Mutating a minibinder against Devosia chlorophyllide reductase

The starting design is a 72-residue minibinder that lays two helices against chlorophyllide reductase from Devosia, whose sequence here may be just one domain.

Target: MRIGTALALSALMVLPVHAAPTTSTGRISVTQVMEMVDLARTDAKARNTIIAYLAGIGETAGMMVSEAVARGARPVNCTKSFNLSEDVAVAALKAGAPDGANWNETPATPLILADLFARAGCN

Starting design: MKEEMIEFLVAEAKSLKPVFKKYFPSELVVDFLIDFADKQLEEFKKSGYIDFSDEEVEEVKEEVREKIKELV

The binder's first helix runs past target R27, I28 and P110, the connecting loop reaches target V76 and F117, and the second helix follows the target from N48 to R71. All structures and changes in binding are predicted, not measured. Mutations are always in the binder, and each mutant is compared with the template, the best design so far.

S15 touches target R27 and P110, Y23 target F117 and its neighbors, F32 target M64, E67 and A68, and Q40 target A52 and Y53. What should S15->W, Y23->S, F32->L and Q40->Y do to binding?

Prediction: Diminish it greatly. No reliable pose emerges, so contacts cannot identify the cause.

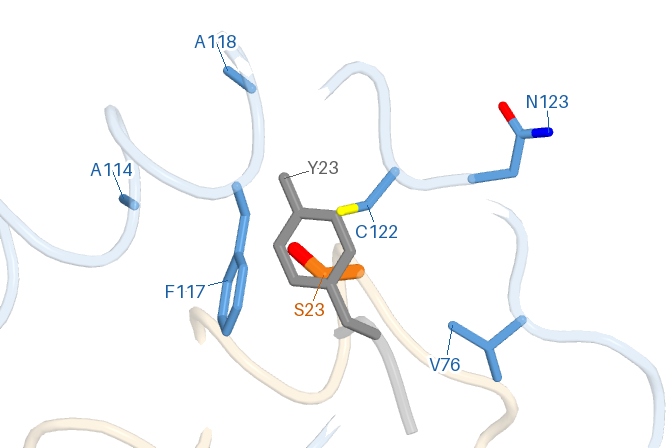
Y23->S near target V76, F117 and C122, with the old side chain gray, the new one orange and target residues blue. These views use one predicted model apiece and draw its polar contacts as dashes; the description keeps to bonds found in a majority of the models.

K14 grazes target R27, and S47 rests on target N48. Can K14->D with S47->L be regarded as beneficial?

Prediction: No, it is detrimental. D14 forms a salt bridge with target R27 and L47 meets target I51 and A52, apparent gains that leave the decline unexplained.

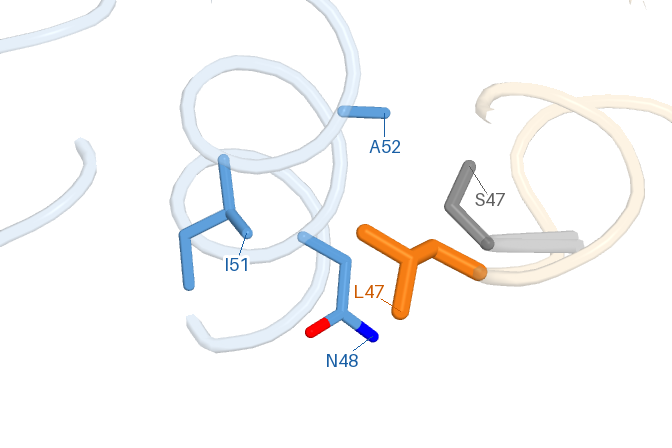
S47->L beside target N48, I51 and A52.

F32 lies against target M64, E67 and A68, and F44 against target A52 and Y53. Is the mutant with F32->L and F44->L worse at binding than the template?

Prediction: Yes, far worse. Its placement is uncertain; leucine may be too small to replace one or both rings.

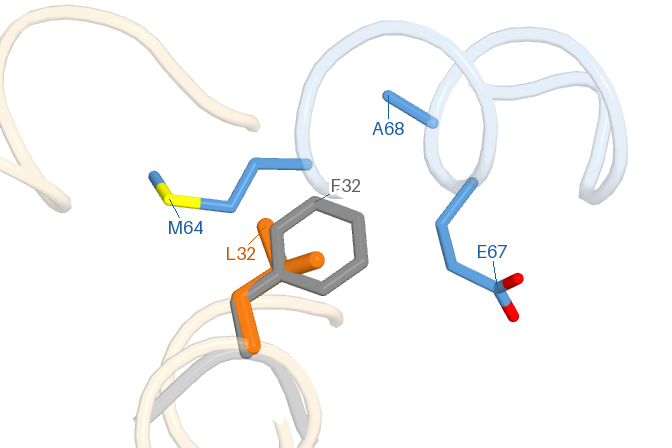
F32->L beside target M64, E67 and A68.

L16 touches target T109, P110 and L113, P25 target R74, and F44 target A52 and Y53, while D31 pairs with target R71. What is the expected effect of L16->Y, P25->I, D31->N and F44->Y?

Prediction: Much weaker binding. No dependable complex forms in the model. Crowding by Y16 is one possible cause.

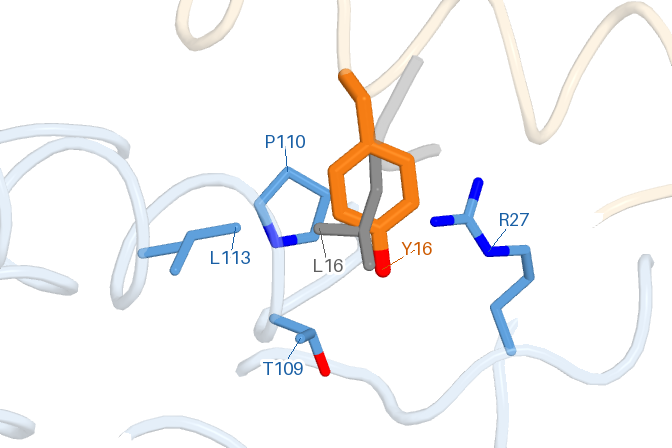
L16->Y among target R27, T109, P110 and L113.

K14 hardly reaches target R27, D35 has no lasting partner, and S47 touches target N48. Do K14->E, D35->I and S47->H help engage the target?

Prediction: Yes, they are beneficial, and this mutant becomes the template. E14 forms a salt bridge with target R27, I35 meets target M63, and H47 covers target I51 and A52. Complementary charge and added nonpolar contact may both contribute.

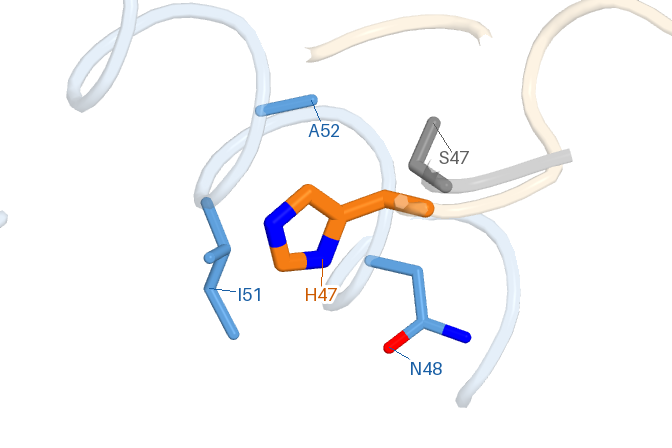
S47->H beside target N48, I51 and A52.

V19 nestles among target P110, L113, A114 and F117, and H47 against target I51 and A52. Is the V19->W, H47->L mutant worse than the template?

Prediction: Yes, far worse. L47 keeps the same partners, but both W19 and binder S15 lose target P110. The bulky tryptophan may lift the first helix.

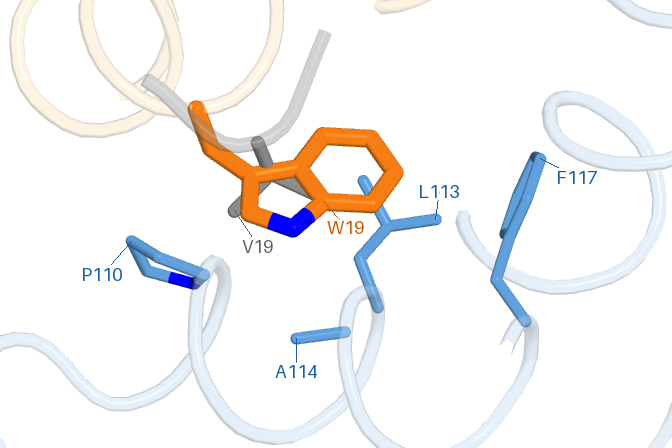
V19->W among target P110, L113, A114 and F117.

E14 pairs with target R27, P18 has no steady partner, I35 touches target M63, and E43 sits on target A52 and A55, near E59. How should E14->K, P18->K, I35->D and E43->A affect binding?

Prediction: They diminish it sharply. D35 still meets target M63 and A43 keeps target A55, but the salt bridges from position 14 to target R27 and from K39 to target E59 vanish. Placing lysine beside arginine probably adds repulsion.

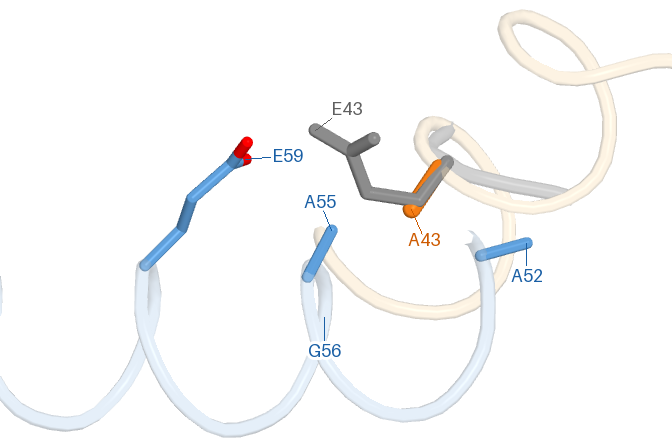
E43->A near target A52, A55 and E59.

F8 touches target I28, while E14, D31 and K39 pair with target R27, R71 and E59, respectively. Are F8->W, E14->I, D31->N and K39->Q beneficial?

Prediction: No, they are detrimental. W8 adds target L15 and Q39 stays against target E59 and M63, but the lost salt bridges likely outweigh the extra packing.

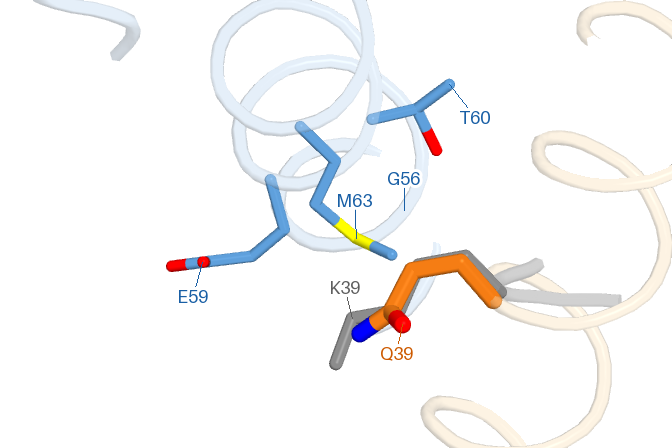
K39->Q near target G56, E59 and M63.

E14 pairs with target R27, S15 fits against target R27 and P110, and H47 against target I51 and A52. Do E14->D, S15->M and H47->L make a worse binder?

Prediction: Yes, much worse. The binder finds no convincing pose. Position 15 may lack room for methionine, as for tryptophan earlier, though neither is tested alone.

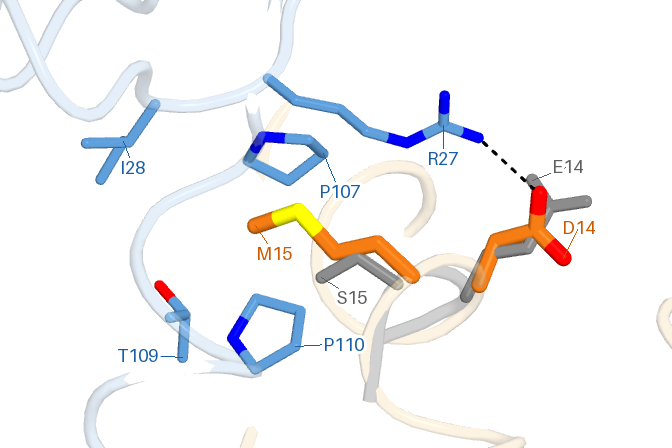
S15->M and E14->D near target R27, P107 and P110.

E12 hydrogen-bonds to target T109 and the I28 backbone, while V19 and Y23 flank target F117. What should we expect from E12->S, V19->M and Y23->I?

Prediction: Greatly diminished binding. S12 has no steady contact, M19 loses target F117, and I23 retains only that residue. The E14 salt bridge also breaks, suggesting that the whole first helix sits less well.

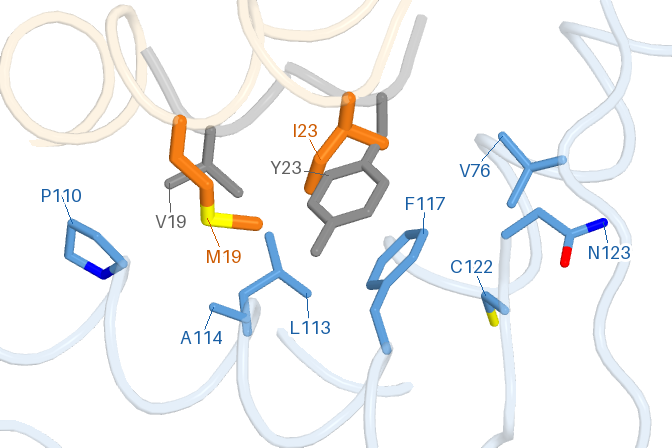
V19->M and Y23->I near target V76, L113 and F117.

E12 holds target I28 and T109, E14 pairs with target R27, and F24 and F32 cover the patch around target M64. Can E12->M, E14->L, F24->M and F32->L be considered helpful?

Prediction: No, they are highly detrimental. M12 touches target Y53 and T109 without hydrogen bonds, and L14 cannot form a salt bridge. M24 loses target V65 and F117, and L32 target A68. Polar and nonpolar losses probably add up.

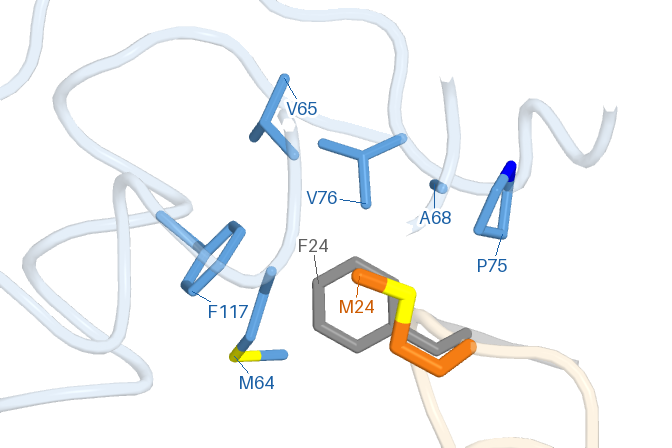
F24->M among target M64, V65, V76 and F117.

K39 pairs with target E59, whose charge E43 shares at close range. F44 touches target A52 and Y53, and Y49 hydrogen-bonds to the target backbone at L12 and L15. Is a mutant with K39->V, E43->S, F44->Y and Y49->V worse than the template?

Prediction: No, it is better, and becomes the template. V39 meets target G56, E59 and M63, and S43 hydrogen-bonds to the target A52 backbone. Y44 adds target L15, and V49 touches target P16 and T49. Relieved repulsion and closer fit may outweigh the polar bonds given up.

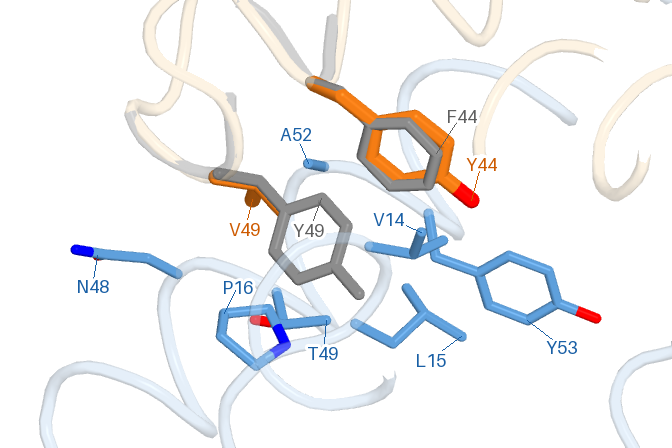
Y49->V and F44->Y near target L15, P16, T49 and Y53.

E12 bonds to target I28 and T109, and F36 leans on target T60 and T109. What is the expected effect of E12->T with F36->L?

Prediction: Diminished binding. T12 touches target T109 without hydrogen-bonding, and L36 keeps only target T60. Both replacements may lack the necessary reach.

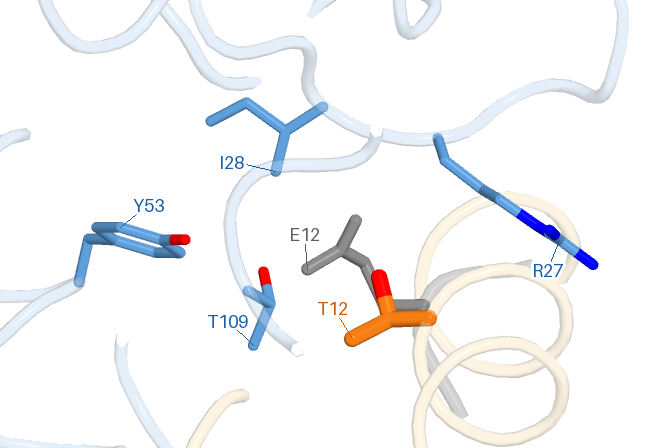
E12->T near target I28 and T109.

M1 has no steady partner, I35 touches target M63, F36 target T60 and T109, and S43 bonds to target A52. Are M1->S, I35->D, F36->Y and S43->E good for binding?

Prediction: No, they are detrimental. Y36 adds target I57, but D35 leaves target M63, and E43 trades the backbone bond for a like charge near target E59. The acids are plausible culprits.

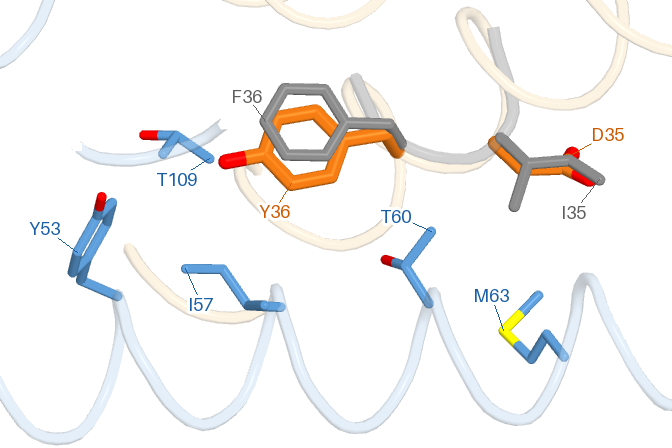
F36->Y and I35->D near target I57, T60, M63 and T109.

E12 links the target I28 backbone and target T109, and E14 pairs with target R27. Does the E12->D, E14->K mutant bind worse than the template?

Prediction: Yes, worse. The shorter D12 holds target T109 but loses I28, and K14 merely brushes target R27. Either length at 12 or charge at 14 could account for this.

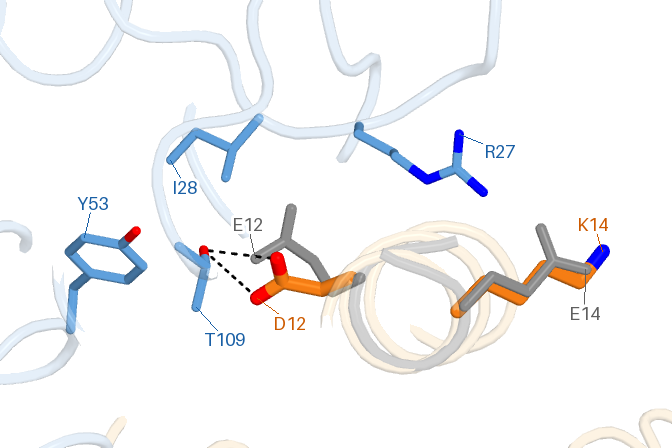
E12->D and E14->K near target R27, I28 and T109.

F8 now touches target V14, L15 and I28, and P25 target A73. What should F8->L and P25->D do to binding?

Prediction: Enhance it, so both are carried forward. L8 keeps only target I28, while D25 gains a salt bridge and a backbone hydrogen bond with target R74. That pairing seems the likelier source of the gain, though neither mutation is isolated.

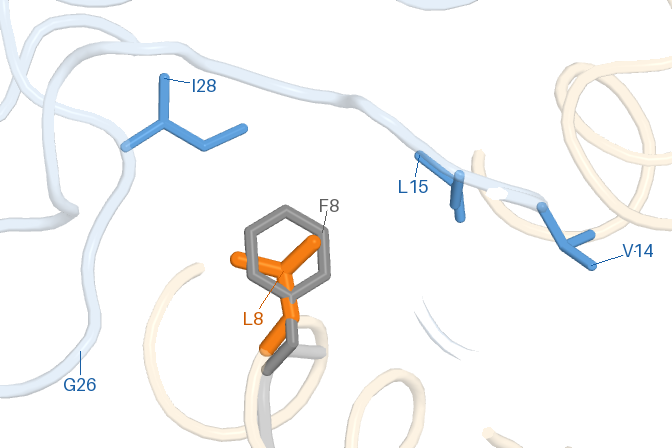
F8->L near target V14, L15 and I28.

E4 makes no lasting contact, and S15 sits against target R27 and P110. Can E4->D with S15->P be regarded as beneficial?

Prediction: No, it is essentially inconsequential, and the template stays. P15 keeps serine's partners, suggesting that a compact side chain suffices here.

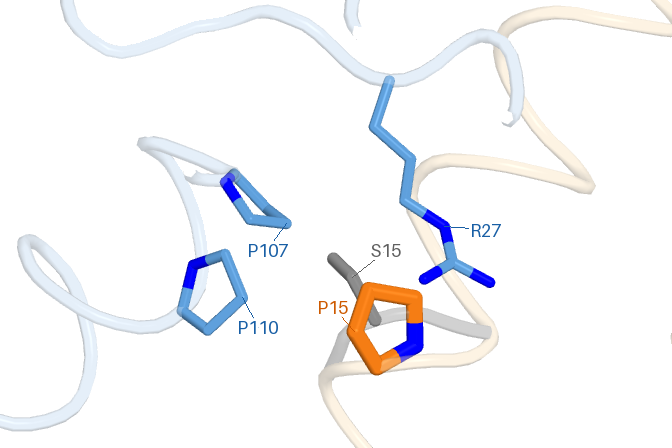
S15->P beside target R27, P107 and P110.

L8 touches target I28, V19 target P110, L113 and A114, I35 target M63, and H47 target I51 and A52. Is the mutant with L8->F, V19->E, I35->D and H47->N worse than the template?

Prediction: Yes, worse. F8 shifts to target L12 and V14, and D35 still meets target M63. E19 keeps only target A114, and N47 only target A52. A charge at 19 probably suits its nonpolar surroundings poorly.

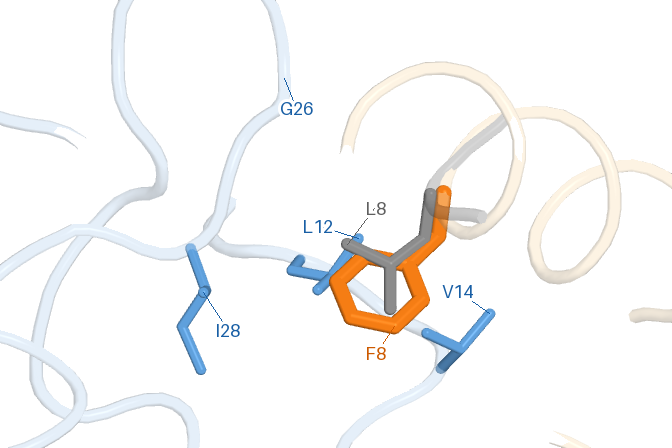
L8->F near target L12, V14 and I28.

The best design overall carries F8->L, K14->E, P25->D, D35->I, K39->V, E43->S, F44->Y, S47->H and Y49->V. It is predicted to bind far better than the start, with a confidently modelled interface.

Final design: MKEEMIELLVAEAESLKPVFKKYFDSELVVDFLIIFADVQLESYKKHGVIDFSDEEVEEVKEEVREKIKELV

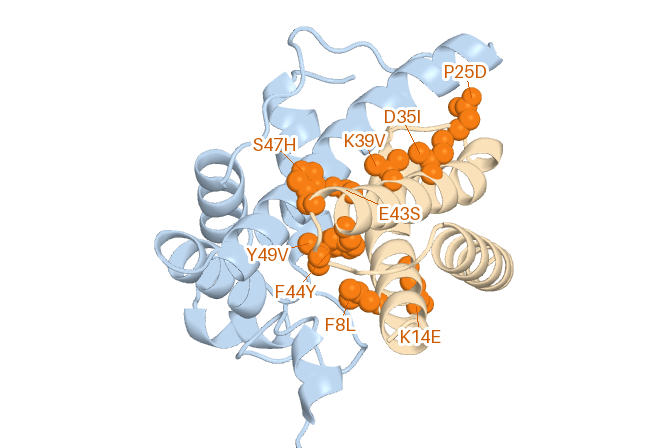
The final complex, with the target pale blue, the binder pale orange and side chains that differ from the start as orange spheres.

Because the mutations come in groups, the preferences at each position are inferences. The predictions favor a nonpolar center, with binder L16, V19 and F20 around target L113, and aromatic Y23, F24 and F32 across target M64, A68, V76 and F117. Around it they favor acids: E12 reaching the target I28 backbone and target T109, and E14, D25 and D31 facing target R27, R74 and R71. Along the second helix they favor nonpolar I35, F36 and V39 near target T60 and M63, a small hydrogen-bonding S43, and the rings of Y44 and H47 around target A52. They disfavor bulk at binder position 15, bulk or charge at 19, loss of the central aromatics, shorter side chains at 12, lysine beside target R27 and an acid beside target E59.